The target is a bacterial HNH endonuclease family protein.

Target sequence: MILLHSYLYAGGDQNELFDNDIEIEHIFPKKWQDTNYDGWLYADAESYLERLGNKIPFEKKLNIQAGNGYFGVKKVKYSDSSVYEVKCLGNYYKNDWIKDDIEKREESMIDRLISFFKENL

Starting binder sequence: MTTKEKLEELLSGIRKELKEETGGNTKEPFKLLKEKFEKFIKELSPEEKEEIRKRNGMTPEEIVSYVI

Predicted starting complex, target first:
């Protein structure tokens, strides 16, 4: 689902999603307690970690280089991605990735899915 | 009722459920979409399914399965 969503709505040739070593990146990191998690309530951090709005396909090689840290640091490496949606995160307007950002991304994903079905069914 | 009319009714219902039942914070919005669209394609006639397949190069089942 996440891979196909990224393929359908990335706005370019994304055949590389199927041919590369791709991992699922947690934008708000799995090891969030080892990072700066300012702006998060503990319960929300636990709850939102596995939401689809926090997950994105990302090349394994770049993921290792980006690390598991703070979004503002990782986004520098996101800019190198061939995955269009990841590259866009590299240009995200702020350095924080919090609950509201995850919710907004999910709303956008739902709108894209609805539009896709409206166009194709 | 045409296939398009059935679809518009479904989409209206989905948006209503996503906004009103949860106060705007739906806990499993992708599960809701999956369930609604799987039911929709199950109720299509063979003729409606073939029209969708010819138009898109994919069956309705493939379209929903690949995306959700």
């Amino acid at each position: 689902m996440i891979l196909l969503h990224s393929y359908l709505y990335a706005g370019g040739d994304q055949n590389e999603l199927f041919d590369n070593d791709i991992e699922i990146e947690h934008i708000f990191p799995k090891k969030w307690q080892d990072t700066n998690y300012d702006g998060w309530l503990y319960a929300d951090a636990e709850s939102y970690l596995e939401r689809l709005g926090n997950k994105i396909p990302f090349e394994k090689k770049l993921n290792i280089q980006a690390g598991n840290g703070y979004f503002g640091v990782k986004k520098v490496k996101y800019s190198d991605s061939s995955v269009y949606e990841v590259k866009c995160l590299g240009n995200y307007y702020k350095n924080d990735w919090i609950k509201d950002d995850i919710e907004k991304r999910e709303e956008s994903m739902i709108d894209r899915l609805i539009s896709f079905f409206k166009e194709n069914l | 009722m045409t296939t398009k009319e059935k679809l518009e009714e479904l989409l209206s219902g989905i948006r209503k459920e996503l906004k009103e039942e949860t106060g705007g914070n739906t806990k499993e919005p992708f599960k809701l979409l999956k369930e609604k669209f799987e039911k929709f394609i199950k109720e299509l006639s063979p003729e409606e399914k073939e029209e969708i397949r010819k138009r898109n190069g994919m069956t309705p089942e493939e379209i929903v399965s690949y995306v959700i």

All structures and effects here are computed, not measured, and come from comparing predicted interfaces.

## Step 1: I52V

How does predicted binding shift, if at all, with I52V in the binder's third helix? It hardly moves. Valine is one carbon smaller than isoleucine but still rests against the target's L121, so that carbon seems dispensable. The starting design remains the reference, the best design so far, on which each new mutation is made.

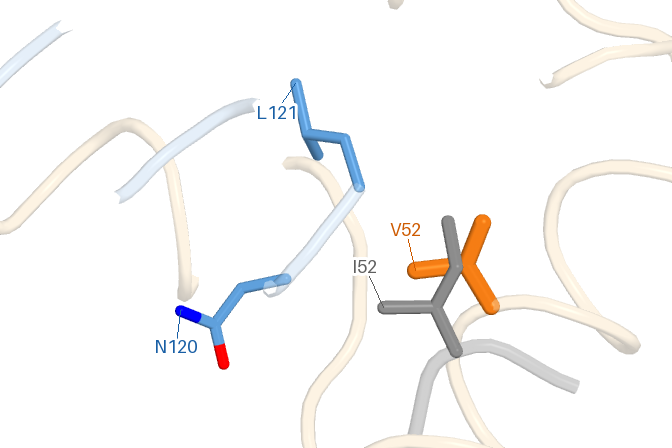
I52V beside the target's N120 and L121, with the old side chain in gray, the new one in orange and target residues in blue. Here and below, any dashes link polar atoms that lie close in one sampled model; the description keeps to bonds found in a majority of the models.

## Step 2: G24R

Would we expect G24R, in a binder loop, to weaken binding? No, the prediction improves. Neither glycine nor arginine holds a steady target contact here, but the pose shifts. The binder's L11 meets the target's F117, its I14 meets I114, and its R15 forms a salt bridge with E107, while contacts elsewhere with E106, I110 and I114 drop away.

Replacing a flexible glycine may restrict the loop and reseat the binder. G24R joins the reference.

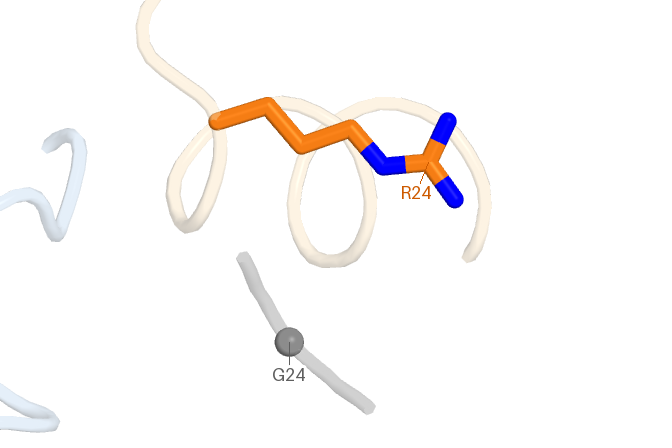
G24R, with the old binder laid onto the new pose and no target residue near enough to draw.

## Step 3: Y66K and I68L

With Y66K in the fourth helix and I68L at the binder's tip, is modelled binding tighter or looser? Tighter, it seems. Lysine lies against the target's Y7 as tyrosine did, and leucine takes over isoleucine's contact with the target's F117.

Farther off, the binder's T26 gains the target's E50 and R51, and its R15 trades E107 and I110 for I114. Both mutations are carried forward, though we can't tell which deserves the credit.

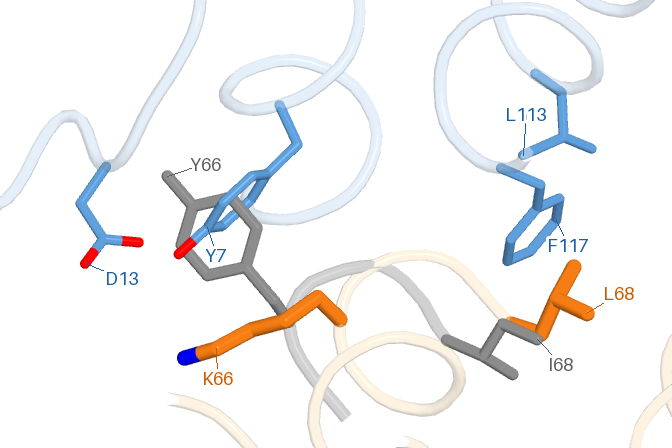
Y66K and I68L with the target's Y7, D13, L113 and F117.

## Step 4: L18V

Is complex formation favored or disfavored by L18V in the first helix? Disfavored, according to the prediction. Valine still touches the target's I110, and nearby hydrophobic contacts are even gained, though the binder's T26 loses the target's E50. Shorter and branched close to the backbone, valine may suit both the helix and this patch less well. Leucine stays.

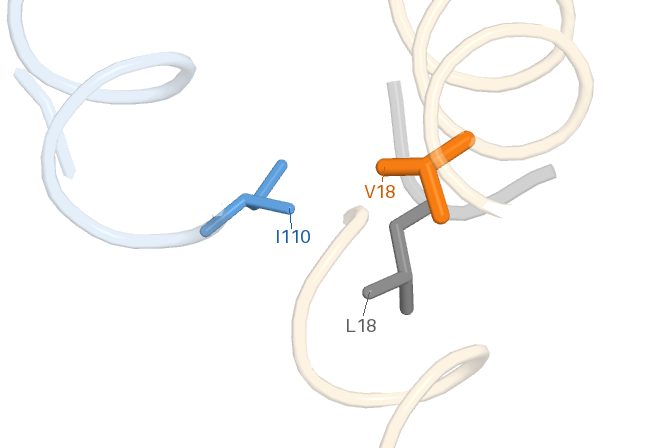
L18V next to the target's I110.

## Step 5: R15K

Does R15K, also in the first helix, outperform the reference? No, predicted binding is on par. Arginine pairs with the target's D111 and lies against I114. Lysine keeps the D111 salt bridge and exchanges the I114 contact for a second bridge, to E107. Either positive side chain appears to suit this acidic patch, and the reference keeps arginine.

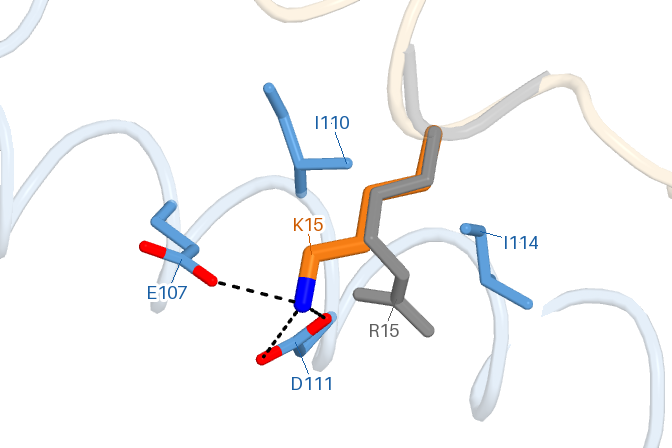
R15K among the target's E107, I110, D111 and I114.

## Step 6: E8V

Which way does E8V, in the first helix, move predicted binding? Sharply downward. The glutamate forms a salt bridge with the target's K118, whereas the valine variant cannot be placed reliably on the target at all.

Valine removes the charge and is also a poor helix former. This step cannot separate those effects, so it does not show that the bridge is essential. The mutation is dropped.

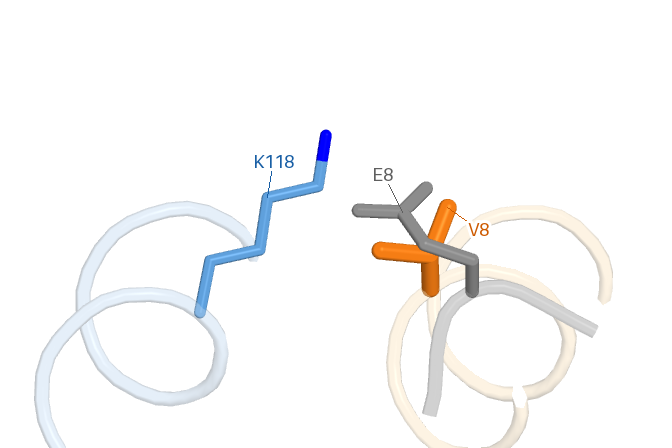
E8V near the target's K118, with the variant laid onto the earlier design's pose.

## Step 7: G23S

Should we anticipate weaker binding from the loop mutation G23S? No, the predictions are comparable. Glycine and serine both merely graze the target's R51, so the added hydroxyl seems to have little to do. The reference is unchanged.

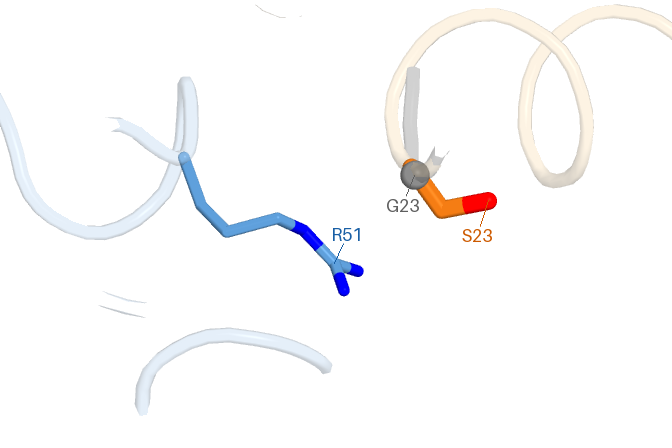
G23S beside the target's R51.

## Step 8: L68K

After L68K at the binder's tip, does it hold the target more or less tightly? Far less tightly, the prediction suggests. Leucine sits against the aromatic ring of the target's F117, while with lysine no trustworthy arrangement of the complex emerges. Isoleucine makes the same contact as leucine, so the likely problem is a charge on a hydrophobic surface. L68 stays.

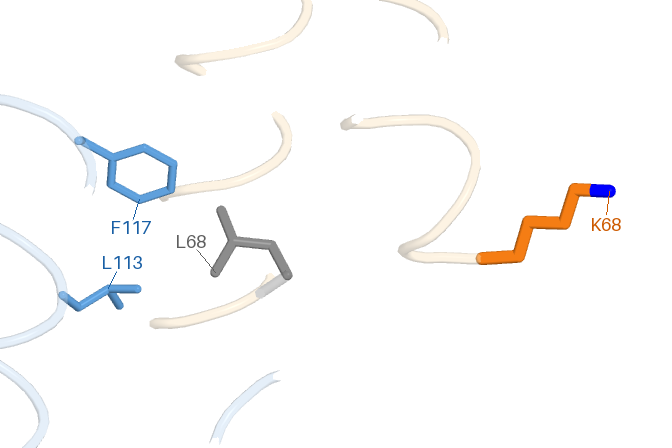
L68K near the target's L113 and F117, with the variant laid onto the earlier design's pose.

## Step 9: P29L

Does P29L, early in the second helix, help or hinder the modelled complex? It helps greatly. Both residues touch the target's L52, but leucine offers a larger hydrophobic side chain and restores the backbone NH that proline lacks, which may steady the helix.

The first helix adjusts too. Its L7 and E8 settle against the target's K118, and its L11 against I114, although the binder's I14, K19 and T26 each give up a contact. P29L enters the reference.

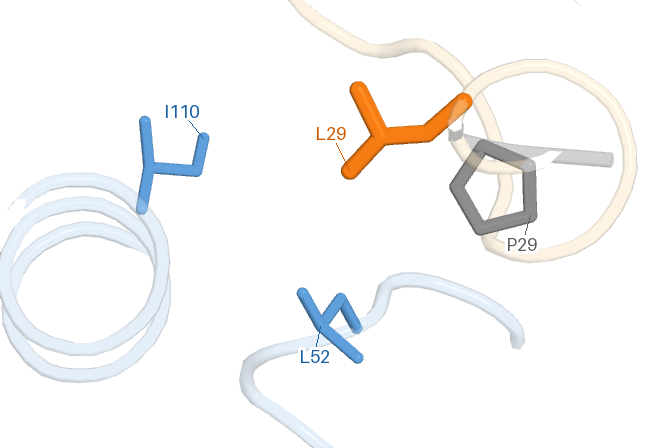
P29L with the target's L52 and I110.

## Step 10: L7I and F37Y

Would pairing L7I in the first helix with F37Y in the second beat the reference? No, it is predicted to fall short. Isoleucine keeps leucine's contact with the target's L121 but loses K118. Tyrosine touches the target's F117 and L121 as phenylalanine does, but brings a polar hydroxyl to a greasy spot. Either change could be responsible, and neither is kept.

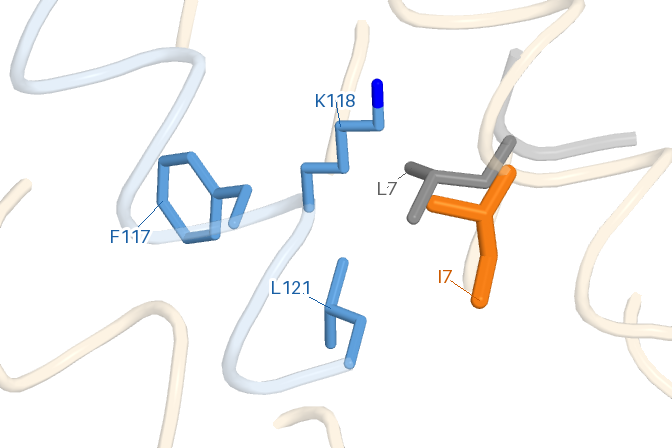
L7I with the target's F117, K118 and L121.

## Step 11: E8A

What happens to predicted binding with E8A? Very little. Alanine gives up both the packing and the salt bridge with the target's K118, and the binder's K66 loses a hydrogen bond to the target's Y7.

So the bridge is dispensable in this reference. Alanine favors helices, which hints that valine's shape was the trouble in step 6, although P29L has arrived since then and could be cushioning the loss. The reference retains E8.

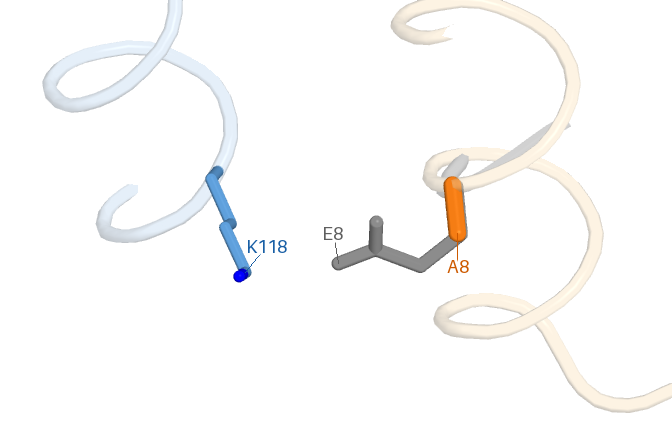
E8A beside the target's K118.

## Step 12: N56W

Would one expect the third-helix mutation N56W to bind less well than the reference? Yes, much weaker binding is predicted. Asparagine touches the target's N120 and hydrogen-bonds to its backbone. Tryptophan keeps the touch and reaches F117, but the hydrogen bond is gone.

Across the interface, the binder's T26 and F30 both let go of the target's L52, suggesting that the bulky ring pushes the binder out of position. N56 stays.

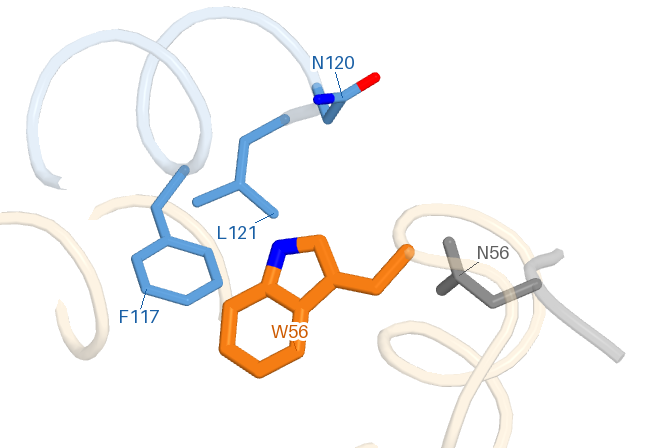
N56W with the target's F117, N120 and L121, the old binder laid onto the new pose.

## Step 13: T26R

Does T26R, at the start of the second helix, tighten or loosen the predicted grip? It loosens it greatly. Threonine nestles against the target's L52 and hydrogen-bonds to the backbone of E50 and L52, while its own backbone also bonds to E50.

Arginine loses all of this and puts a positive charge near the target's K55. The binder's neighboring N25 and L29 lose contacts too. Broken hydrogen bonds and repulsion probably both contribute, and the mutation is discarded.

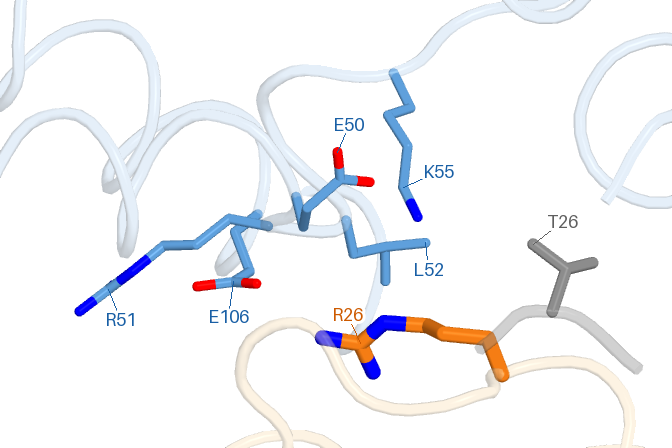
T26R among the target's E50, R51, L52, K55 and E106, with the old binder laid onto the new pose.

## Step 14: V67M

Is the modelled complex favored or disfavored by V67M in the fourth helix? Neither. Valine touches the target's L4, L113, F116 and F117. The longer methionine reaches the target's Y7 and L8 but leaves L113, and the binder's V64 slips off F117. Gains and losses appear to cancel, so valine remains.

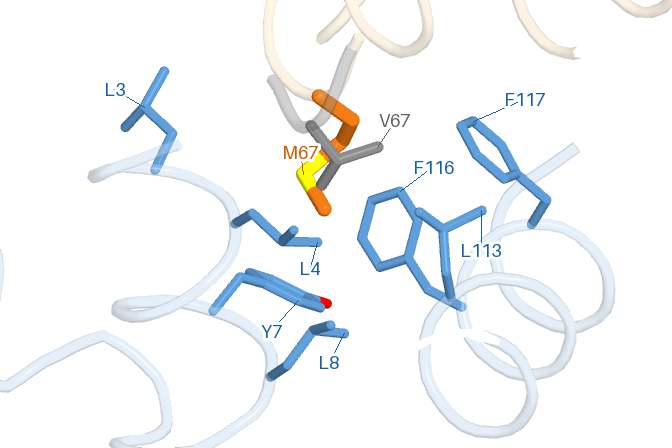
V67M with the target's L3, L4, Y7, L8, L113, F116 and F117.

## Step 15: R15K and L32F

Is R15K together with L32F, in the second helix, an advance on the reference? No, the two designs are predicted to perform alike. This time lysine reproduces arginine's contacts, bridging to the target's D111 and lying against I114. Position 32 has no lasting target contact with either side chain. Neither mutation is adopted.

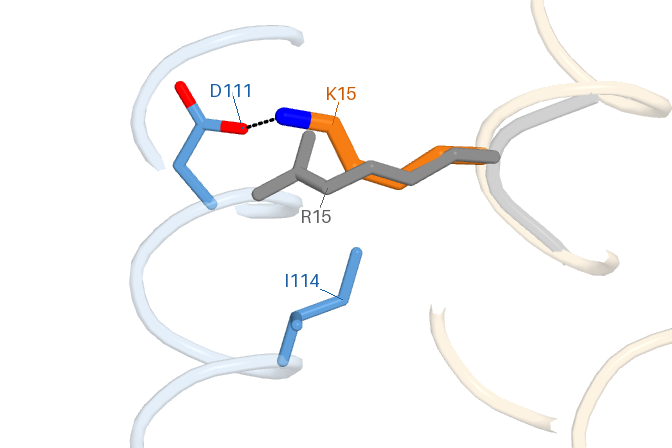
R15K with the target's D111 and I114.

## Step 16: R24A

How does predicted binding respond to the loop mutation R24A? It falls. Arginine and alanine both only brush the target's R51, and the one contact lost is a distant one, between the binder's L7 and the target's K118.

The contacts don't explain the drop. Still, it suggests that arginine does more than simply replace glycine, and R24 stays.

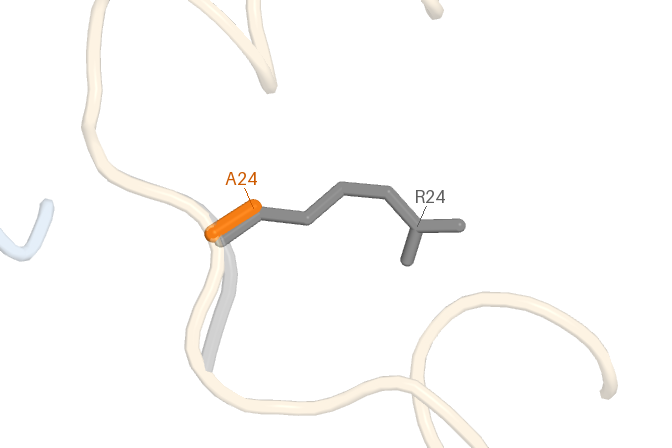
R24A, with no target residue near enough to draw.

## What this target wants

The best design carries G24R, P29L, Y66K and I68L, and its confidently modelled complex is predicted to bind far better than the start.

Final binder sequence: MTTKEKLEELLSGIRKELKEETGRNTKELFKLLKEKFEKFIKELSPEEKEEIRKRNGMTPEEIVSKVL

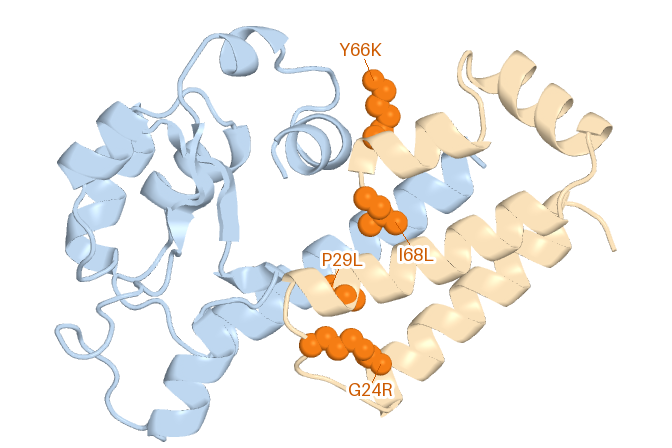
The whole final complex, with the target in pale blue, the binder in pale orange and side chains that differ from the start as orange spheres.

The predictions favor hydrophobic cover for the target's C-terminal helix and tail. The binder's L11 and L18 lie along I114 and I110, while its L7, F37, F40, I52, I63, V64, V67 and L68 gather around F116, F117 and L121. Valine at 52 and methionine at 67 are tolerated, but valine at 18, lysine at 68 and the L7I and F37Y pair fare worse.

At a second site, the predictions favor the binder's L29 and F30 against the target's L52, with leucine well ahead of proline. They also favor compact polar side chains that bond to the target's backbone: T26 to E50 and L52, and N56 to N120. The bulky replacements tried at both positions are costly, including a positive charge near the target's K55.

Charged positions look more forgiving. Arginine or lysine at binder position 15 serves the target's D111, and position 8 accepts glutamate or alanine, though valine is best avoided. In the loop, the predictions prefer arginine at 24 to glycine or alanine, even though it scarcely reaches the target.